Side chains at the interface of a minibinder and ribosomal protein uL23

The starting design is a 93-residue helical minibinder that rests its first two helices against large ribosomal subunit protein uL23, from Bacteria candidate phyla. All structures and binding outcomes here are computational estimates, and none has been measured.

Target sequence: MAKTLIHRPVISEKSISQGTVNKYTFVVDKSASKPLIADAIAKLFKVTVEDVRIINQRGKLKRFRRVLAKRSDRKKAVVTLKSGDRIALFEENK

Starting design: DYPMVENAFDAMEELVEKGVPKLAEIVDFGLNYIIWFVRWRLGRRLSRRELRELERLKRKVIRLILEGKSAKEIIRALREMRRAVMRILYKHQ

Folding the sequences together gives this model.
């Protein structure tokens, strides 16, 4: 079975601000590489990807019934598009 | 009216016809994006049954790609999912 490479966009106050500078954030699979992410975004949305930056977000330790448990780590990709290119994630709701 | 959903399906069909490298990975991303959009757009209005239907249809598309089935078969499955997505979106409009 194919591994899910890009799980979902991140919708937050920060991601809205990043949209004004052509940056989009996605939660991605730990195995996802920058070239694959860029290729998928470019092909799916017919945009030019100028940069992909990876953010590895470590999970926090949590206690559960006297057992320490770590929340899942998250890998995020911040995708920068060419000026004038946009992904219509947030504009479809007008 | 959901042009970004339609455009995403059109893009995936085009890629299937072309036979690009890493097709399964790209289509998996596209279909996950569509399911995410449906969940976000409908919120609680999206039933668990409807979500399971969309996930089942996605798994069918990906299975056909990984099994090396013809572009015609894969596109037929994509269109089945497209119809389900649009039906669900307009049902709750």
């Amino acid at each position: 079975m194919a591994k899910t490479l890009i799980h979902r966009p991140v919708i937050s106050e920060k991601s809205i601000s990043q949209g004004t500078v052509n940056k989009y954030t996605f939660v991605v699979d730990k195995s996802a590489s920058k070239p694959l992410i860029a290729d998928a975004i470019a092909k799916l949305f017919k945009v030019t990807v100028e940069d992909v930056r990876i953010i590895n977000q470590r999970g926090k330790l949590k206690r559960f019934r006297r057992v320490l448990a770590k929340r899942s780590d998250r890998k995020k990709a911040v995708v920068t598009l060419k000026s004038g290119d946009r992904i219509a994630l947030f504009e479809e709701n007008k | 009216d959901y042009p970004m959903v339609e455009n995403a399906f059109d893009a995936m069909e085009e890629l299937v016809e072309k036979g690009v490298p890493k097709l399964a990975e790209i289509v998996d991303f596209g279909l996950n994006y569509i399911i995410w959009f449906v969940r976000w757009r409908l919120g609680r209005r999206l039933s668990r049954r409807e979500l399971r239907e969309l996930e089942r249809l996605k798994r069918k598309v990906i299975r056909l790609i990984l099994e090396g089935k013809s572009a015609k078969e894969i596109i037929r499955a994509l269109r089945e999912m497209r119809r389900a997505v649009m039906r669900i979106l307009y049902k709750h409009q």

From helix 2, the binder's Phe29 sits among the target's Ile6, Phe26, Ile41, Leu44 and Phe45, while Tyr33 and Trp36 cover neighboring surface. Helix 1 lies along the target's Lys43 and Leu44, and its Glu14 forms a salt bridge with the target's Lys46. Each variant mutates the reference, the best binder so far.

1. With the starting design as the baseline, alanine 8 to leucine greatly raises predicted affinity. In helix 1, alanine only grazes the target's Leu44, whereas leucine packs against both Leu44 and Phe45. The longer side chain probably fills vacant space over this hydrophobic patch. The binder's Met4 also gains contact with the target's Phe45. This variant becomes the reference.

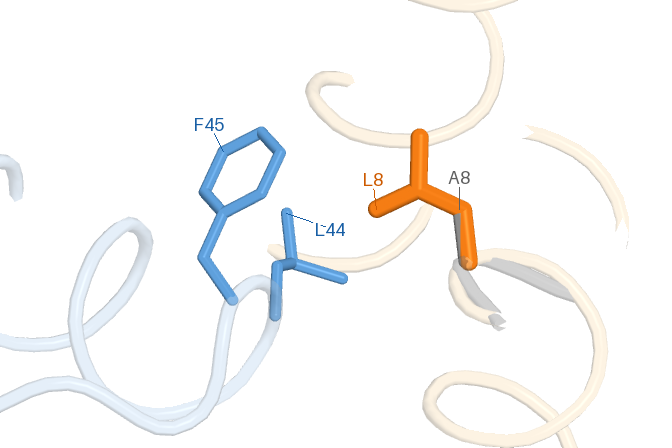
Alanine 8 (gray) to leucine (orange), beside the target's Leu44 and Phe45 (blue). In every panel, a dashed line is a polar contact in that particular model; the description keeps to bonds found in a majority of the models.

2. Methionine 4 to valine with glutamate 25 to arginine is predicted to be strongly unfavorable. In the reference, Met4 in helix 1 contacts the target's Phe45 and Ala88, and Glu25 in helix 2 contacts its Leu36. The variant finds no reliable placement, and either the shorter side chain or the reversed charge could be responsible.

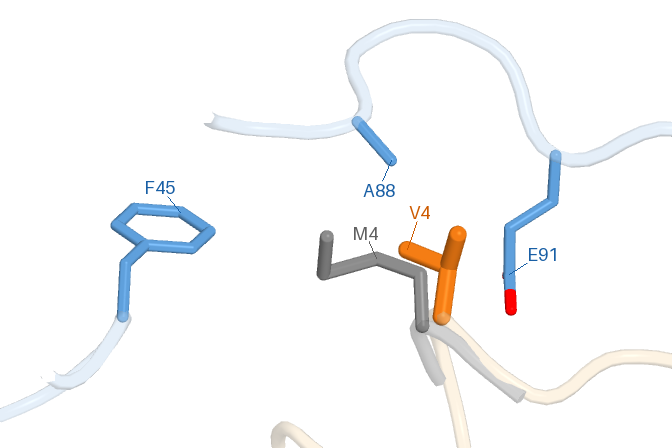
Methionine 4 to valine, overlaid on the earlier pose near the target's Phe45, Ala88 and Glu91.

3. For the variant with leucine 8 to glutamate and lysine 22 to arginine, predicted affinity declines sharply, and the pose becomes uncertain. Arginine preserves the charge of a loop residue lying against the target's Leu36. Glutamate is the likelier problem, since it puts a charge where leucine covered the target's Leu44 and Phe45.

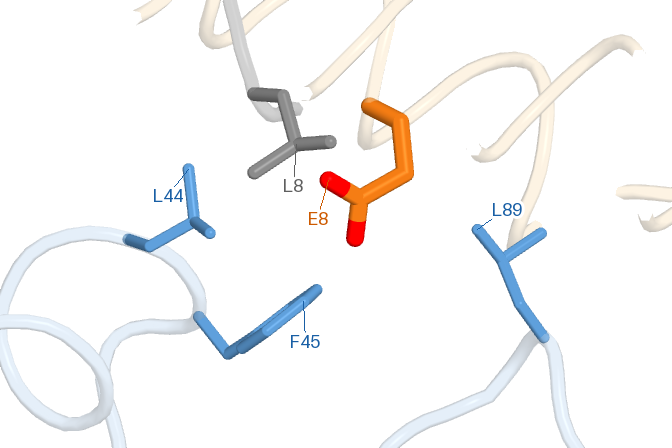
Leucine 8 to glutamate, with the target's Leu44, Phe45 and Leu89.

4. The predicted binding call for isoleucine 62 to leucine is essentially no change. Both isomers only brush the target's Ala2 from helix 3, so their shape seems to matter little. The reference keeps isoleucine.

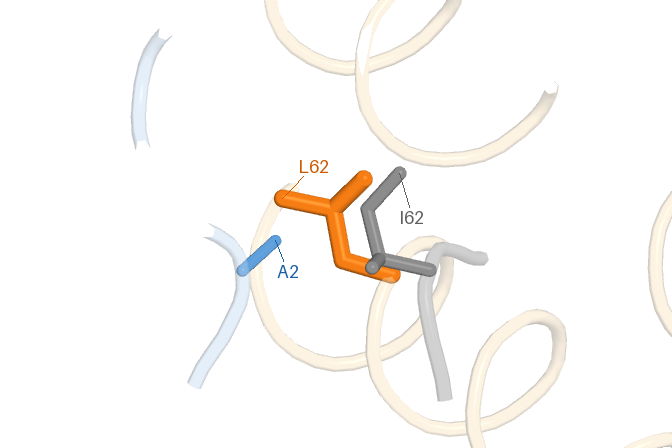
Isoleucine 62 to leucine, beside the target's Ala2.

5. Against the reference, proline 3 to alanine with phenylalanine 29 to glutamate greatly lowers predicted affinity, leaving no dependable pose. Pro3 only skims the target's Glu91, but Phe29 occupies its hydrophobic pocket. Burying a carboxylate there would be costly, which makes glutamate the main suspect.

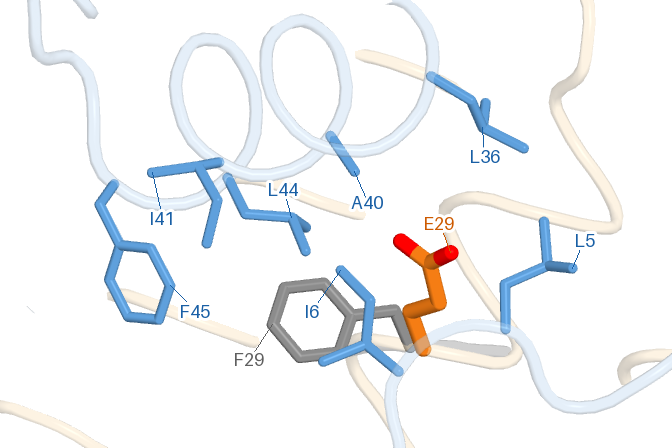
Phenylalanine 29 to glutamate, overlaid on the earlier pose among the target's Ile6, Ile41, Leu44 and Phe45.

6. Methionine 4 to asparagine with asparagine 32 to leucine is computed to be unfavorable. The shorter, polar Asn4 retains contact with the target's Ala88 but loses Phe45. In helix 2, Leu32 packs against the target's Thr4, which asparagine only grazed, but it has no side-chain hydrogen bond to offer. Either mutation may contribute.

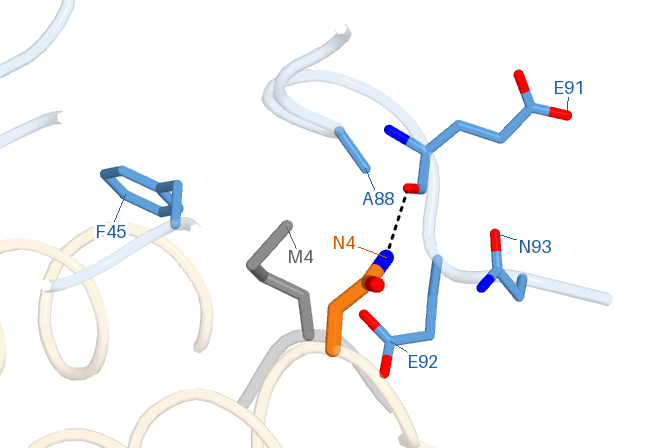
Methionine 4 to asparagine, near the target's Phe45, Ala88 and Glu92.

7. For the tryptophan 40 to arginine variant, predicted affinity holds roughly steady. Arginine keeps this helix 2 position's contact with the target's Phe90 and adds Ile11. Its long aliphatic stem may stand in for the ring, but the extra contact brings no clear benefit, and tryptophan stays.

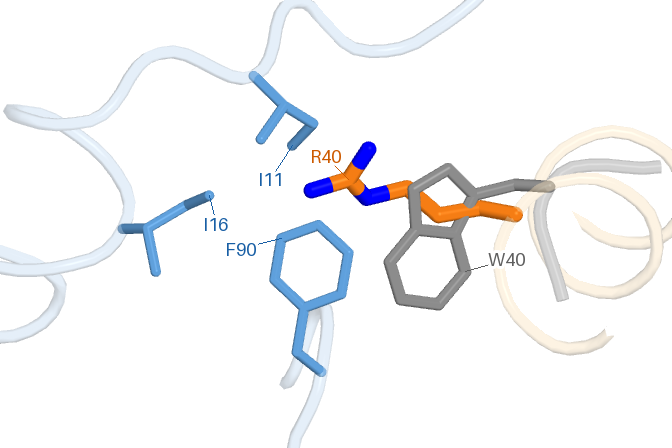
Trp40 to arginine, with the target's Ile11, Ile16 and Phe90.

8. The predicted call for lysine 22 to histidine with asparagine 32 to arginine is a gain. Histidine rests on the target's Leu36, as lysine did. Arginine reaches farther than asparagine, packing against the target's Thr4 and hydrogen bonding to it. That may explain the gain, although the mutations are not tested separately. The binder's Asp28 gives up its own bond to that threonine, and Met4 loses its packing. Both mutations enter the reference.

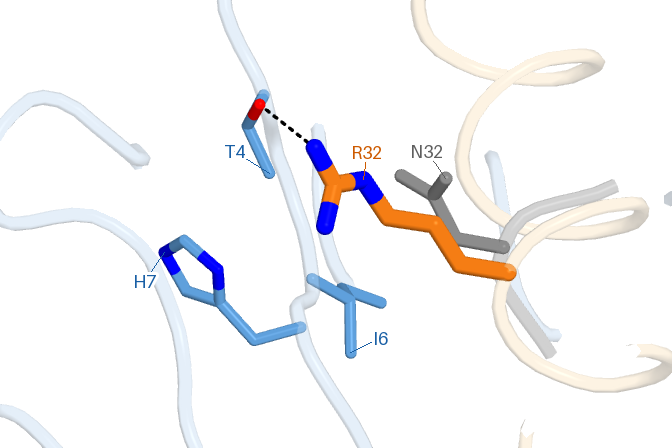
Asparagine 32 to arginine, beside the target's Thr4, Ile6 and His7.

9. Relative to this reference, leucine 15 to tyrosine with tyrosine 33 to asparagine greatly lowers predicted affinity. Tyr15 keeps leucine's contact with the target's Lys43 and adds a hydrogen bond to its backbone, but the binder's Ala11 loses the target's Leu44. Asn33 retains the target's Phe45 while giving up Pro9 and Leu89. A polar amide may suit this nonpolar surface poorly, or the bulkier Tyr15 may disturb helix 1.

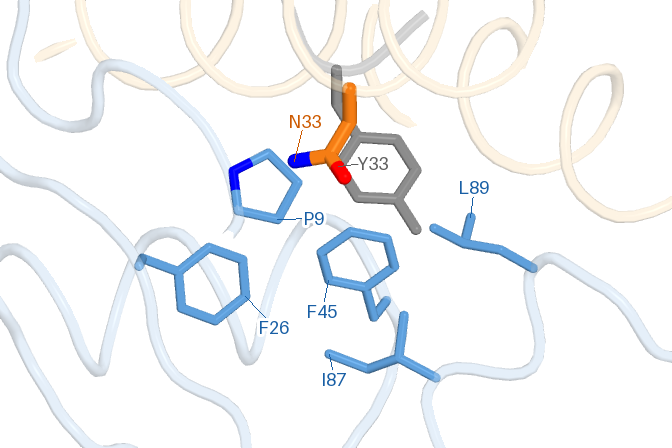
Tyrosine 33 to asparagine, with the target's Pro9, Phe45 and Leu89.

10. Aspartate 1 to serine with tyrosine 33 to alanine is predicted to be favorable. Neither residue at position 1 makes lasting contact with the target. Ala33 trades the target's Pro9, Phe45 and Leu89 for Phe90. The binder's Met4 now reaches the target's Ala88 and Leu89, and Trp36 replaces Trp40 against its Phe90. A small nonpolar residue may let the surfaces settle together without the polar cost of asparagine, though a role for serine cannot be excluded. This variant becomes the reference.

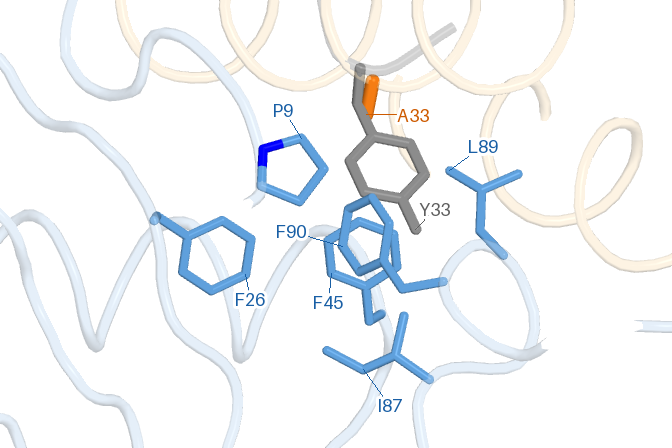
Tyrosine 33 to alanine, with the target's Pro9, Phe45, Leu89 and Phe90.

11. With alanine 11 to leucine and tryptophan 36 to methionine, predicted affinity declines. Position 11 shifts from the target's Leu44 to Lys46, and the binder's Glu14 loses its salt bridge. Met36 contacts the target's Arg8 in place of Pro9, Ile11 and Phe90. A flexible chain probably covers that patch less well than the broad indole, though either mutation could matter.

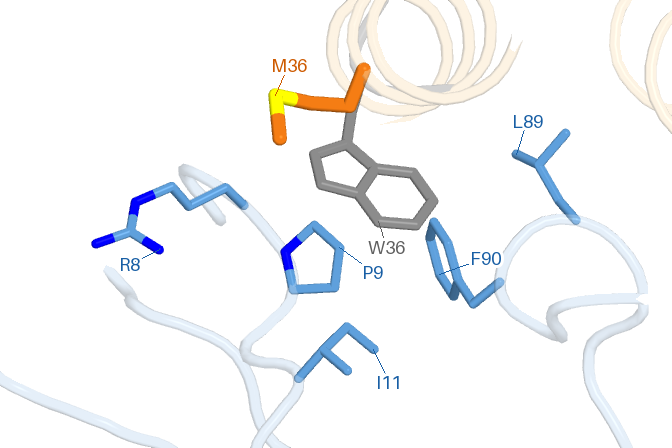
Tryptophan 36 to methionine, with the target's Arg8, Pro9, Ile11 and Phe90.

12. The predicted call for methionine 4 to phenylalanine with glutamate 25 to leucine is a large loss. The binder adopts a different pose, with Phe4 against the target's Arg8 and Pro9 instead of Ala88 and Leu89. Position 25 goes from grazing the target's N-terminal residues to grazing Ile16. The added hydrophobicity does not appear to support the original fit.

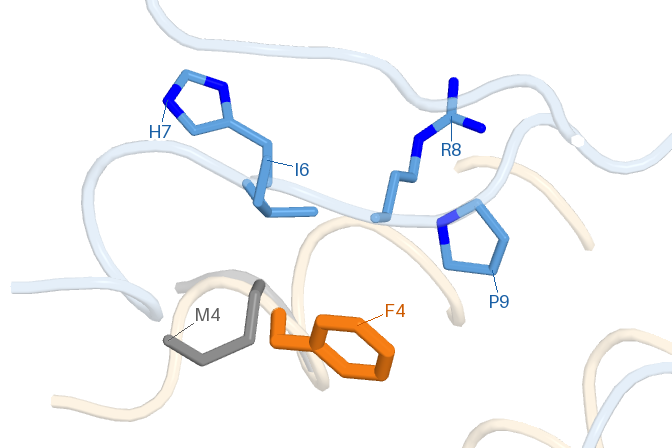
Methionine 4 to phenylalanine, with the old binder overlaid on the new pose near the target's Arg8 and Pro9.

13. Compared with the reference, methionine 12 to arginine with phenylalanine 37 to valine greatly lowers predicted affinity, and no convincing pose emerges. Met12 lightly touches the target's Leu44, and Phe37 packs against its Leu89. Adding charge near one leucine or withdrawing a ring from the other could each weaken hydrophobic packing.

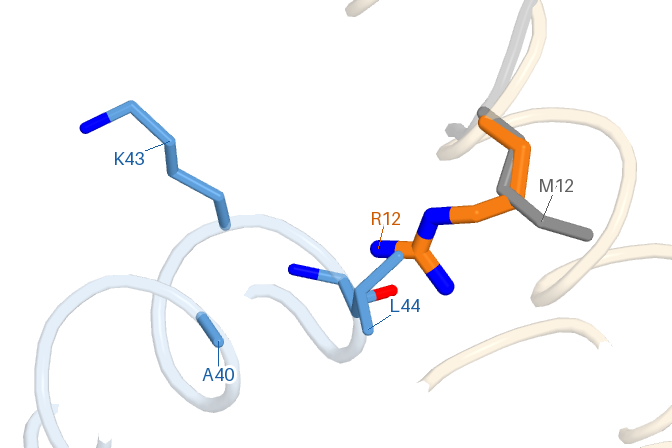
Methionine 12 to arginine, overlaid on the earlier pose near the target's Ala40, Lys43 and Leu44.

14. Methionine 4 to phenylalanine, now with glutamate 25 to aspartate, is computed to be strongly unfavorable. Phe4 contacts the target's Phe45 and Leu89, leaving Ala88, while Asp25 remains peripheral. The binder's Ala33 and Trp36 both lose the target's Phe90. The rigid ring may disrupt neighboring packing, but both Phe4 variants also replace Glu25, so the cause remains open.

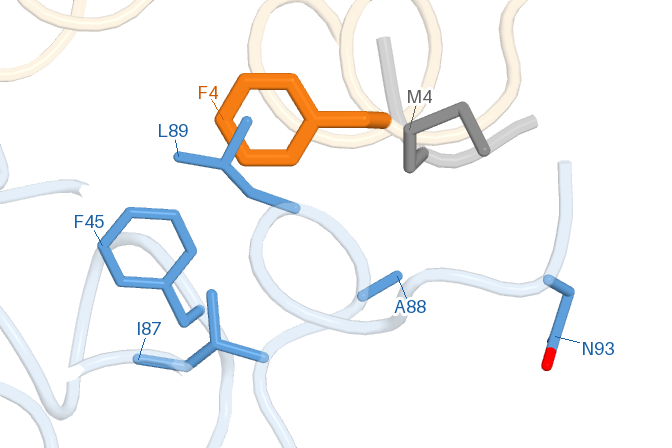
Methionine 4 to phenylalanine, with the target's Phe45, Ala88 and Leu89.

15. For alanine 11 to methionine with glutamate 14 to aspartate, predicted affinity holds about level. Methionine keeps alanine's contact with the target's Leu44, while the shorter aspartate loses the salt bridge to its Lys46. Either the bridge contributes little or methionine compensates. Neither mutation is kept.

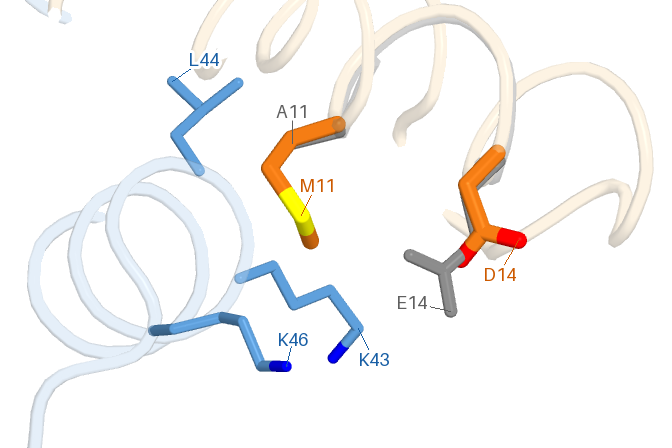
Alanine 11 to methionine and glutamate 14 to aspartate, beside the target's Lys43, Leu44 and Lys46.

16. The predicted call for glutamate 14 to methionine with phenylalanine 29 to methionine is a large loss. The pose changes, and Met14 grazes the target's Ala88 with no salt bridge. Met29 keeps the target's Ile6, Phe26 and Phe45 but exchanges Ile41 and Leu44 for Arg8 and Pro9. Since the previous variant tolerates losing the bridge, the missing ring is the likelier cause.

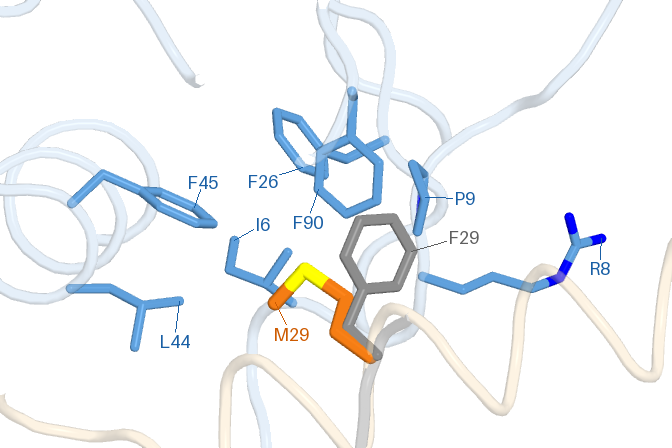
Phenylalanine 29 to methionine, with the old binder overlaid on the new pose near the target's Ile6, Pro9, Phe26 and Phe45.

17. Taking the reference as the baseline, phenylalanine 29 to histidine greatly lowers predicted affinity. The variant has no trustworthy pose. This lone mutation keeps an aromatic ring, but a smaller, polar one, whose nitrogens probably find few partners in the target's hydrophobic pocket.

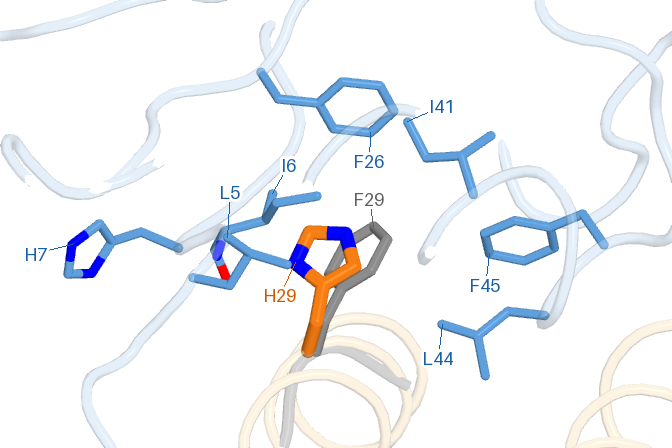
Phenylalanine 29 to histidine, overlaid on the earlier pose among the target's Ile6, Phe26, Ile41 and Phe45.

18. Phenylalanine 29 to tyrosine with leucine 66 to methionine is predicted to be strongly unfavorable, again without a settled pose. Tyrosine's hydroxyl may crowd the pocket or be buried without a partner. Leu66 in helix 3 packs against the target's Met1 and Ala2, so its replacement could also contribute.

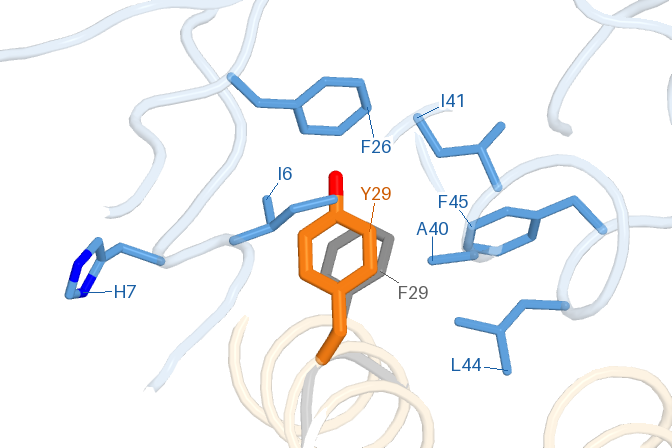
Phenylalanine 29 to tyrosine, overlaid on the earlier pose among the target's Ile6, Phe26, Ile41 and Phe45.

The best design is variant 10, which carries Ser1, Leu8, His22, Arg32 and Ala33. It has a confidently modelled interface and is predicted to bind far better than the starting design.

Final design: SYPMVENLFDAMEELVEKGVPHLAEIVDFGLRAIIWFVRWRLGRRLSRRELRELERLKRKVIRLILEGKSAKEIIRALREMRRAVMRILYKHQ

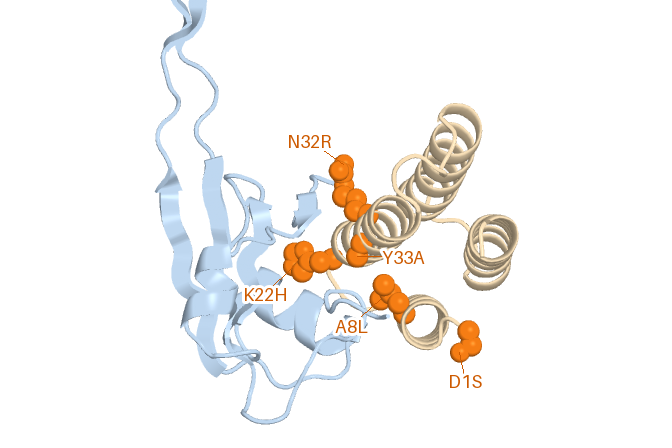
The final complex, with the target pale blue, the binder pale orange and side chains that differ from the start as orange spheres.

Against this target, the predictions favor a hydrophobic center built on the binder's Phe29, in the pocket around the target's Phe26, and Leu8, over the target's Leu44 and Phe45. Around it they favor, less certainly because the mutations come in pairs, a small nonpolar residue at binder position 33, a long hydrogen bond donor at 32, flexible methionine at 4, and aromatic rings at 36 and 37 facing the target's Phe90 and Leu89. Binder positions 40 and 62 tolerate the substitutions tried, and the Glu14 salt bridge may be dispensable. The predictions argue against charge or polarity in the hydrophobic center, and against replacing Phe29 even with a close relative.